# Shaping a minibinder against a bacterial nucleotidyl transferase domain protein

The target is a bacterial polymerase nucleotidyl transferase domain-containing protein.

Target sequence: MPALDPTRLHLPARHLHTLRALLRQHVPRAEVWAYGSRVTGGAHEGSDLDLVLRDPDDPTRDVEGWGELQEALQASPLPMLVDVHLWSRLPEAFHRRIEAGYVVMQHGEGAATARE

Starting binder: SRRELLRRLGRVADAAFRSSEAAEAVVRAYGLSDDEQRQFRGIVEARREAVRAGGREGRAAAEIYRSKAIRFLEFHYRRATPSQQRAVMRLADQ

A model of the two together, with the target as the first chain:
């Protein structure tokens, strides 16, 4: 299932900037997908932002930094709940629902890119 | 500590899951807006539906919605007044 164009994400630019900074700070190695109503339509100003974290080398592996990211998001000035899941912990039905409509917010640093 | 906070909020989430009275007590304790009330009740109901569905898929979905309830409770806790925080914590002790 190919990713949708990142412009499909309905999120004000100031919040997108804040979110991207937190993702790079806490989970720089993770591939991060956004899904749900802010991607596929029907979102309102107060809608949750739905995210899933994936290990780019092994999607069955739990992403390191997930707990720190959750704490940072909850303490942040973002005005909506950012609901973050680990891909490795989701059942197959949820994987298929997410794969049906998502944007990639961060590609992550796999073993190949970490050699810099 | 945040770990202790999340443990106590887990008890609040479980109480709201088991009892509509407890779910309404959360709404009152935080003074949730109409939209926030609908969000919280929706999470609680999704968990109940997942449990009713049963099986491996139902149990996995139930844990997802329990975790979402906890994150919702924490989001509001961090933005709540000290009085609202105390009210929510009293629910954790029941």

All structures and effects described here are a model's predictions, plausible but untested by experiment.

## Helix 4 and the surfaces around target Q74 and P91

The first candidate carries R78H, on the binder's helix 4, where the arginine rests against target Q74. This swap is predicted to impair binding severely, leaving no reliable placement for the binder. Histidine may be too short to cover Q74 as arginine does.

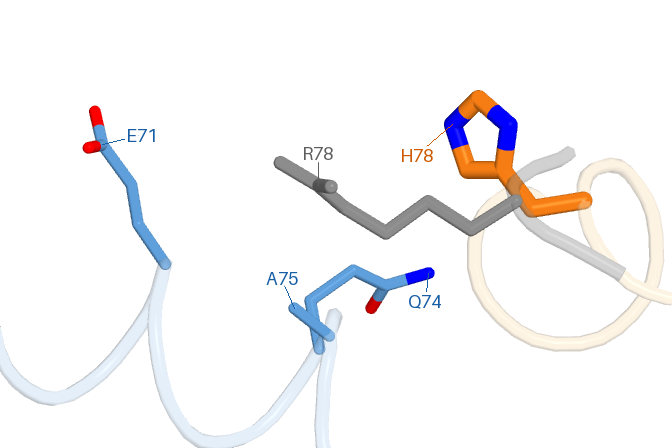
R78H beside target E71, Q74 and A75, with the old side chain in gray, the new one in orange and target residues in blue. Each close-up shows one of several predicted models, with close polar atoms joined by dashes; the discussion ignores those that don't recur across predictions.

F75I replaces a binder ring that lies against target M80 and L81. The mutant should bind far less avidly than the baseline, which is still the starting design. No dependable complex emerges. Isoleucine is also hydrophobic, so this loop probably needs the size or flat shape of phenylalanine.

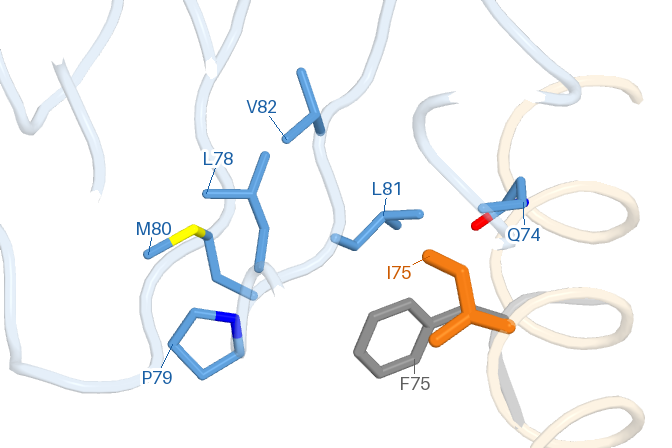
F75I, overlaid on the baseline pose, near target Q74, P79, M80 and L81.

Binder R79 hydrogen-bonds to the backbone of target S76 and L78. If R79A is introduced, the predicted verdict is a large impairment, and the binder's position becomes uncertain. Alanine's side chain cannot donate hydrogen bonds to backbone carbonyls, so an anchor on the loop is likely lost.

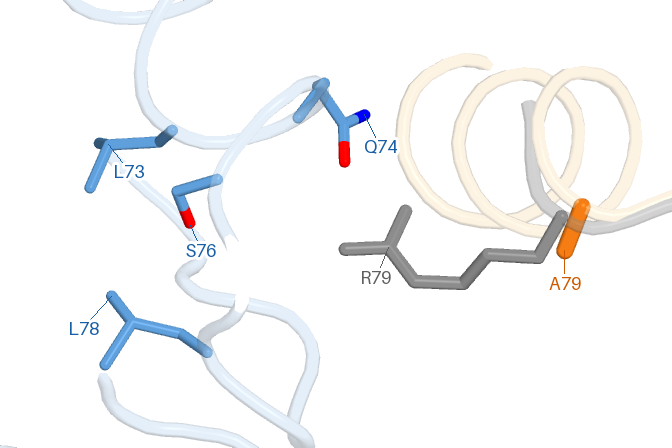
R79A, overlaid on the baseline pose, near target Q74, S76 and L78.

E57A trims a binder glutamate that only grazes target P91 and A93. This candidate is a much weaker predicted hit than the baseline, with no convincing docked arrangement. Such faint contacts do not explain so large a loss.

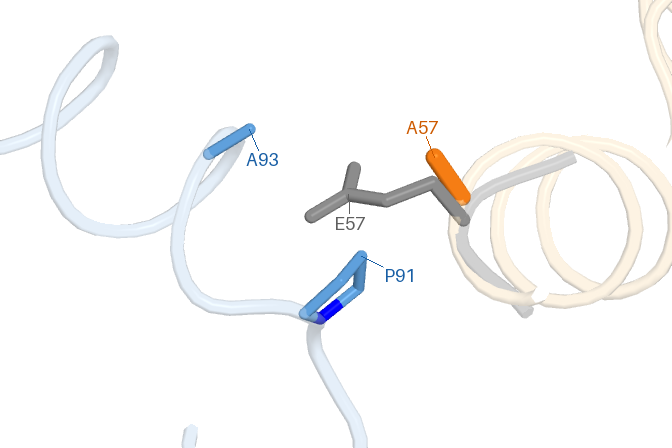
E57A, superimposed on the baseline, with target P91 and A93.

R78E reverses the charge of the binder arginine lying on target Q74. When introduced, it is expected to impair binding greatly, and the model cannot place the binder with confidence. Repulsion from nearby target E71 may contribute, but histidine also fares badly, which points to arginine's reach or positive charge as the missing feature.

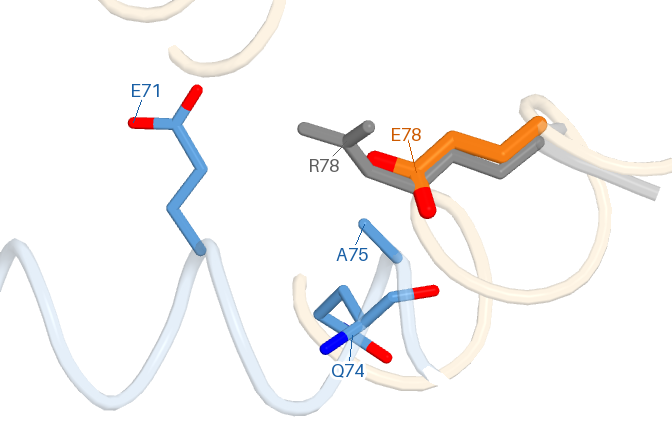
R78E, laid onto the baseline pose, near target E71, Q74 and A75.

F75Y adds a hydroxyl to the binder ring touching target M80 and L81. The mutant should bind much less avidly than the baseline, and its bound position is unresolved. An aromatic ring alone seems insufficient: the hydroxyl may crowd the loop or be buried without a partner.

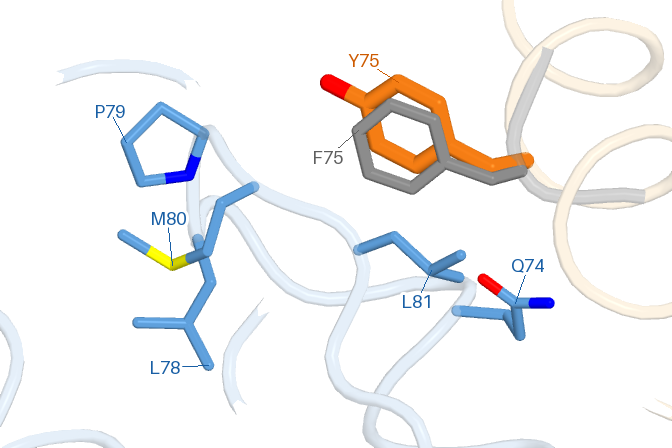
F75Y, superimposed on the baseline, beside target P79, M80 and L81.

## The target's aspartates and the neighboring hydrophobic surfaces

Binder R71 forms a salt bridge with target D83, while its backbone hydrogen-bonds to target Q74. With R71N, the computed verdict is a large improvement, and this candidate becomes the baseline.

N71 keeps the backbone bond, hydrogen-bonds to target D83 and nestles against target L81. The backbone of binder F75 also gains a bond to target Q74. In exchange, binder I64 leaves target P91, and binder K68 loses its salt bridge to target D48 and its packing against D83. The shorter side chain probably lets helix 4 settle differently, with a fit that outweighs the lost salt bridges.

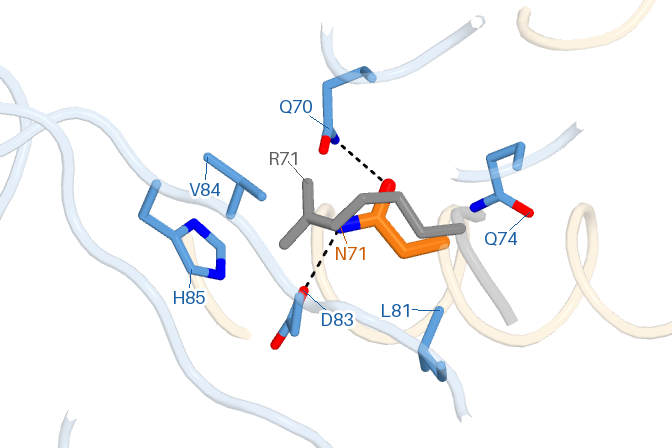
R71N among target Q70, Q74, L81, D83 and H85.

Q39K alters a glutamine on binder helix 3 that, in this baseline, only brushes target D48. The candidate is a stronger predicted hit, so the baseline now carries R71N+Q39K. K39 lies against D48 and forms a salt bridge with it, and this charge pairing likely drives the gain. Elsewhere, binder E57 gains a hydrogen bond to the backbone of target E92, while binder A61 parts from target F94 and binder K68 loses a salt bridge to target D50.

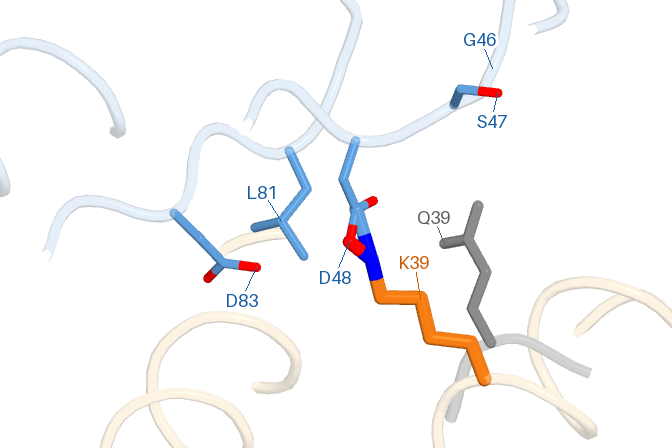
Q39K near target G46, S47, D48 and D83.

F75V shrinks the binder residue that now covers target P79, M80 and L81 and bonds through its backbone to Q74. In this binder, the swap is predicted to impair binding sharply. No trustworthy pose remains, probably because valine is too small to span the loop.

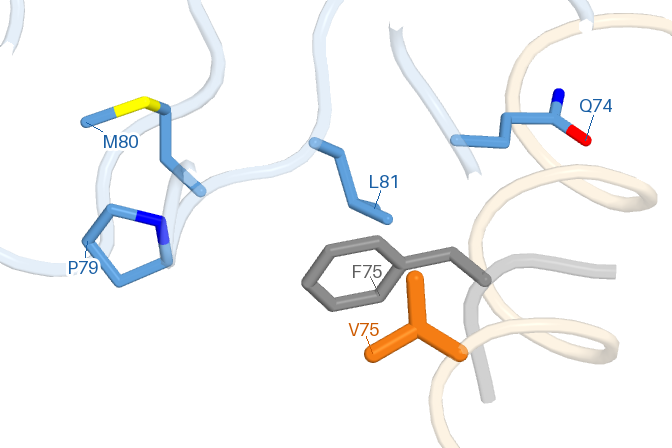
F75V beside target Q74, P79, M80 and L81.

K39I replaces the binder lysine paired with target D48. The mutant should bind far less avidly than the baseline. Isoleucine hardly reaches D48, and the return of the salt bridge between binder K68 and target D50 does not compensate. Beside a carboxylate, a positive side chain appears to suit best, a neutral amide less well and a hydrocarbon poorly.

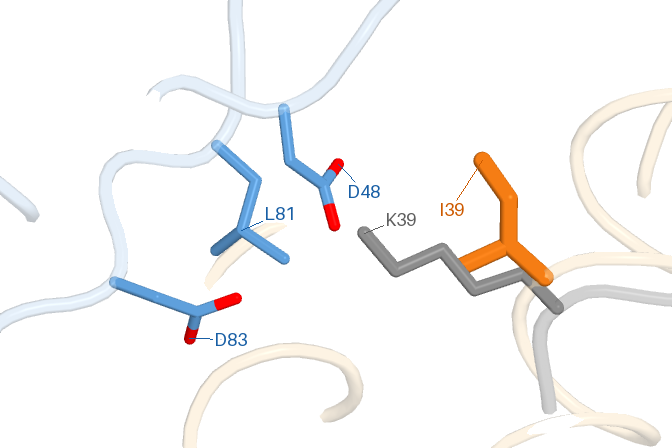
K39I with target D48, L81 and D83.

Binder K68 makes a salt bridge with target D83 and leans on target H85. If K68N is introduced, the expected verdict is a large impairment. N68 hydrogen-bonds to H85, but the salt bridge goes, as does the bond from binder E57 to target E92. Unlike position 71, this site seems to need a long, positive side chain.

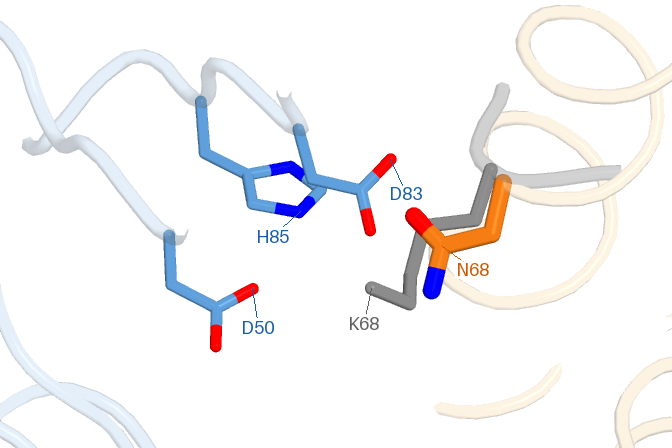
K68N near target D50, D83 and H85.

Y65M exchanges the binder tyrosine that sits against target F94. The result is a weaker predicted hit than the baseline. M65 makes no lasting target contact, binder E57 loses its bond to target E92, and binder K68 leaves target H85. Contact between the two aromatic rings may steady this stretch of helix in a way flexible methionine cannot.

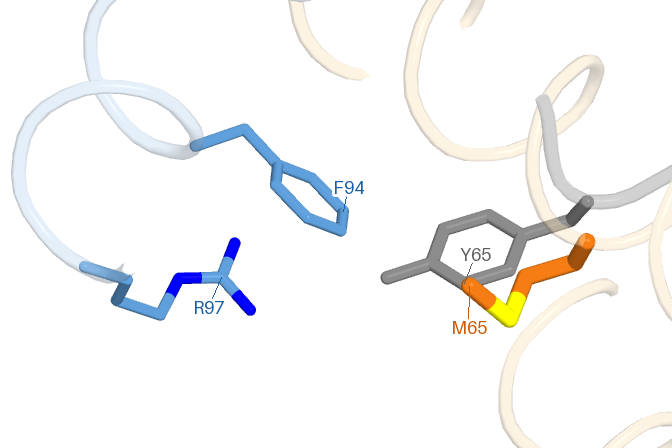
Y65M beside target F94 and R97.

F75G removes the binder side chain spanning target P79, M80 and L81. Once introduced, it is modelled to impair binding heavily. Glycine only skims target Q74 and L81, and binder E57 loses its bond to target E92. Lost hydrophobic packing is the likely cause, perhaps compounded by glycine's tendency to loosen helices.

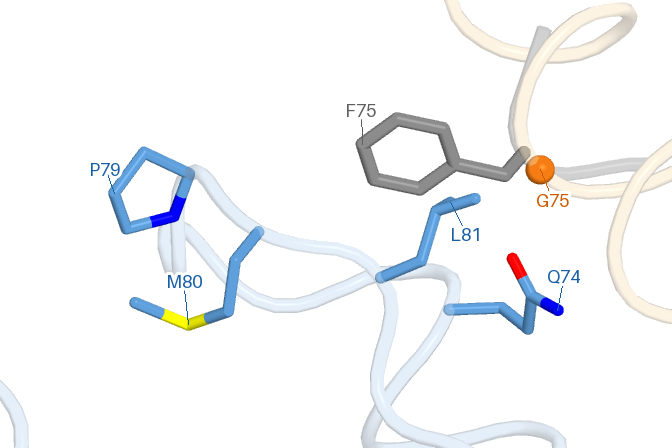
F75G with target Q74, P79, M80 and L81.

## Helix 1 and the surfaces around target W66 and R89

R11E reverses a charge on binder helix 1, where the arginine has no persistent target contact. The mutant should bind about as well as the baseline, and the swap is not kept. Glutamate makes no stable contact either, so this position probably lies too far from the target for its charge to matter.

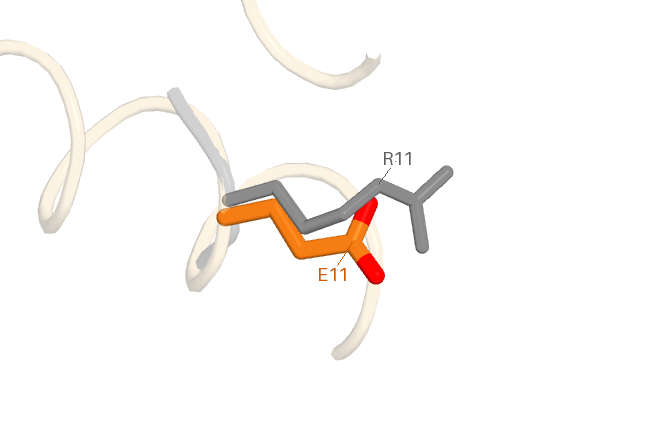
R11E, with no target residue close enough to be drawn.

Binder S67 lightly touches target W66. With S67W, the predicted verdict is essentially no change, and the baseline stands. The tryptophan does settle against target W66 and Q70. The cost of accommodating a bulky ring may offset that packing, a reminder that added contact need not improve a design.

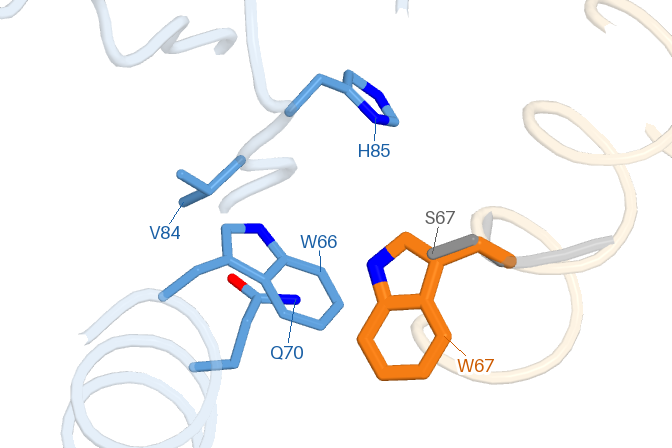
S67W among target W66, Q70, V84 and H85.

A60R lengthens a binder residue resting on target P91. This candidate is computed to be a hit comparable to the baseline and is not carried forward. R60 touches target R89 and P91 and hydrogen-bonds to the backbone of target S88 and R89. Those bonds may only repay the cost of immobilizing arginine and stripping away its water.

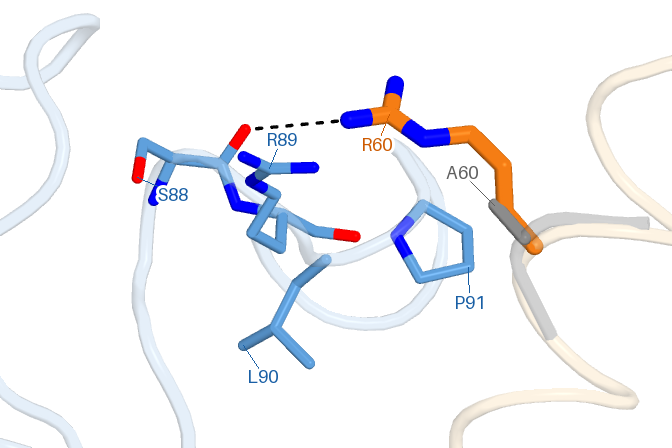
A60R beside target S88, R89, L90 and P91.

## The whole interface

The best design carries R71N+Q39K and is predicted to bind far better than the starting binder.

Final sequence: SRRELLRRLGRVADAAFRSSEAAEAVVRAYGLSDDEQRKFRGIVEARREAVRAGGREGRAAAEIYRSKAINFLEFHYRRATPSQQRAVMRLADQ

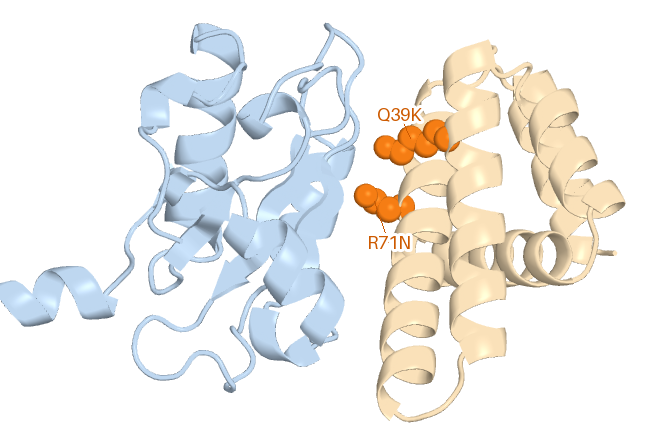
The final complex, with the target in pale blue, the binder in pale orange and the side chains from R71N+Q39K as orange spheres.

The predictions favor an interface carried by binder helix 4, with support from helix 3. At the target's acidic patch, they favor lysine at binder position 39 for target D48, and at position 68 for target D83 and H85. Isoleucine at 39 and asparagine at 68 are best avoided. Positive charge is not preferred everywhere, however: position 71 does better with a compact asparagine, which in the final model hydrogen-bonds to target Q74, D83 and the backbone of V82.

On the target's P79, M80 and L81 loop, the predictions favor phenylalanine at binder position 75 over isoleucine, valine, glycine or tyrosine. Beside it, they favor arginine at 78 against target Q74, and at 79 for the loop's backbone. Toward the other end of the helix, they favor keeping binder Y65 on target F94 and binder E57 by target P91 and E92. Extra bulk at binder positions 60 and 67, or a reversed charge at 11, brings no clear predicted benefit.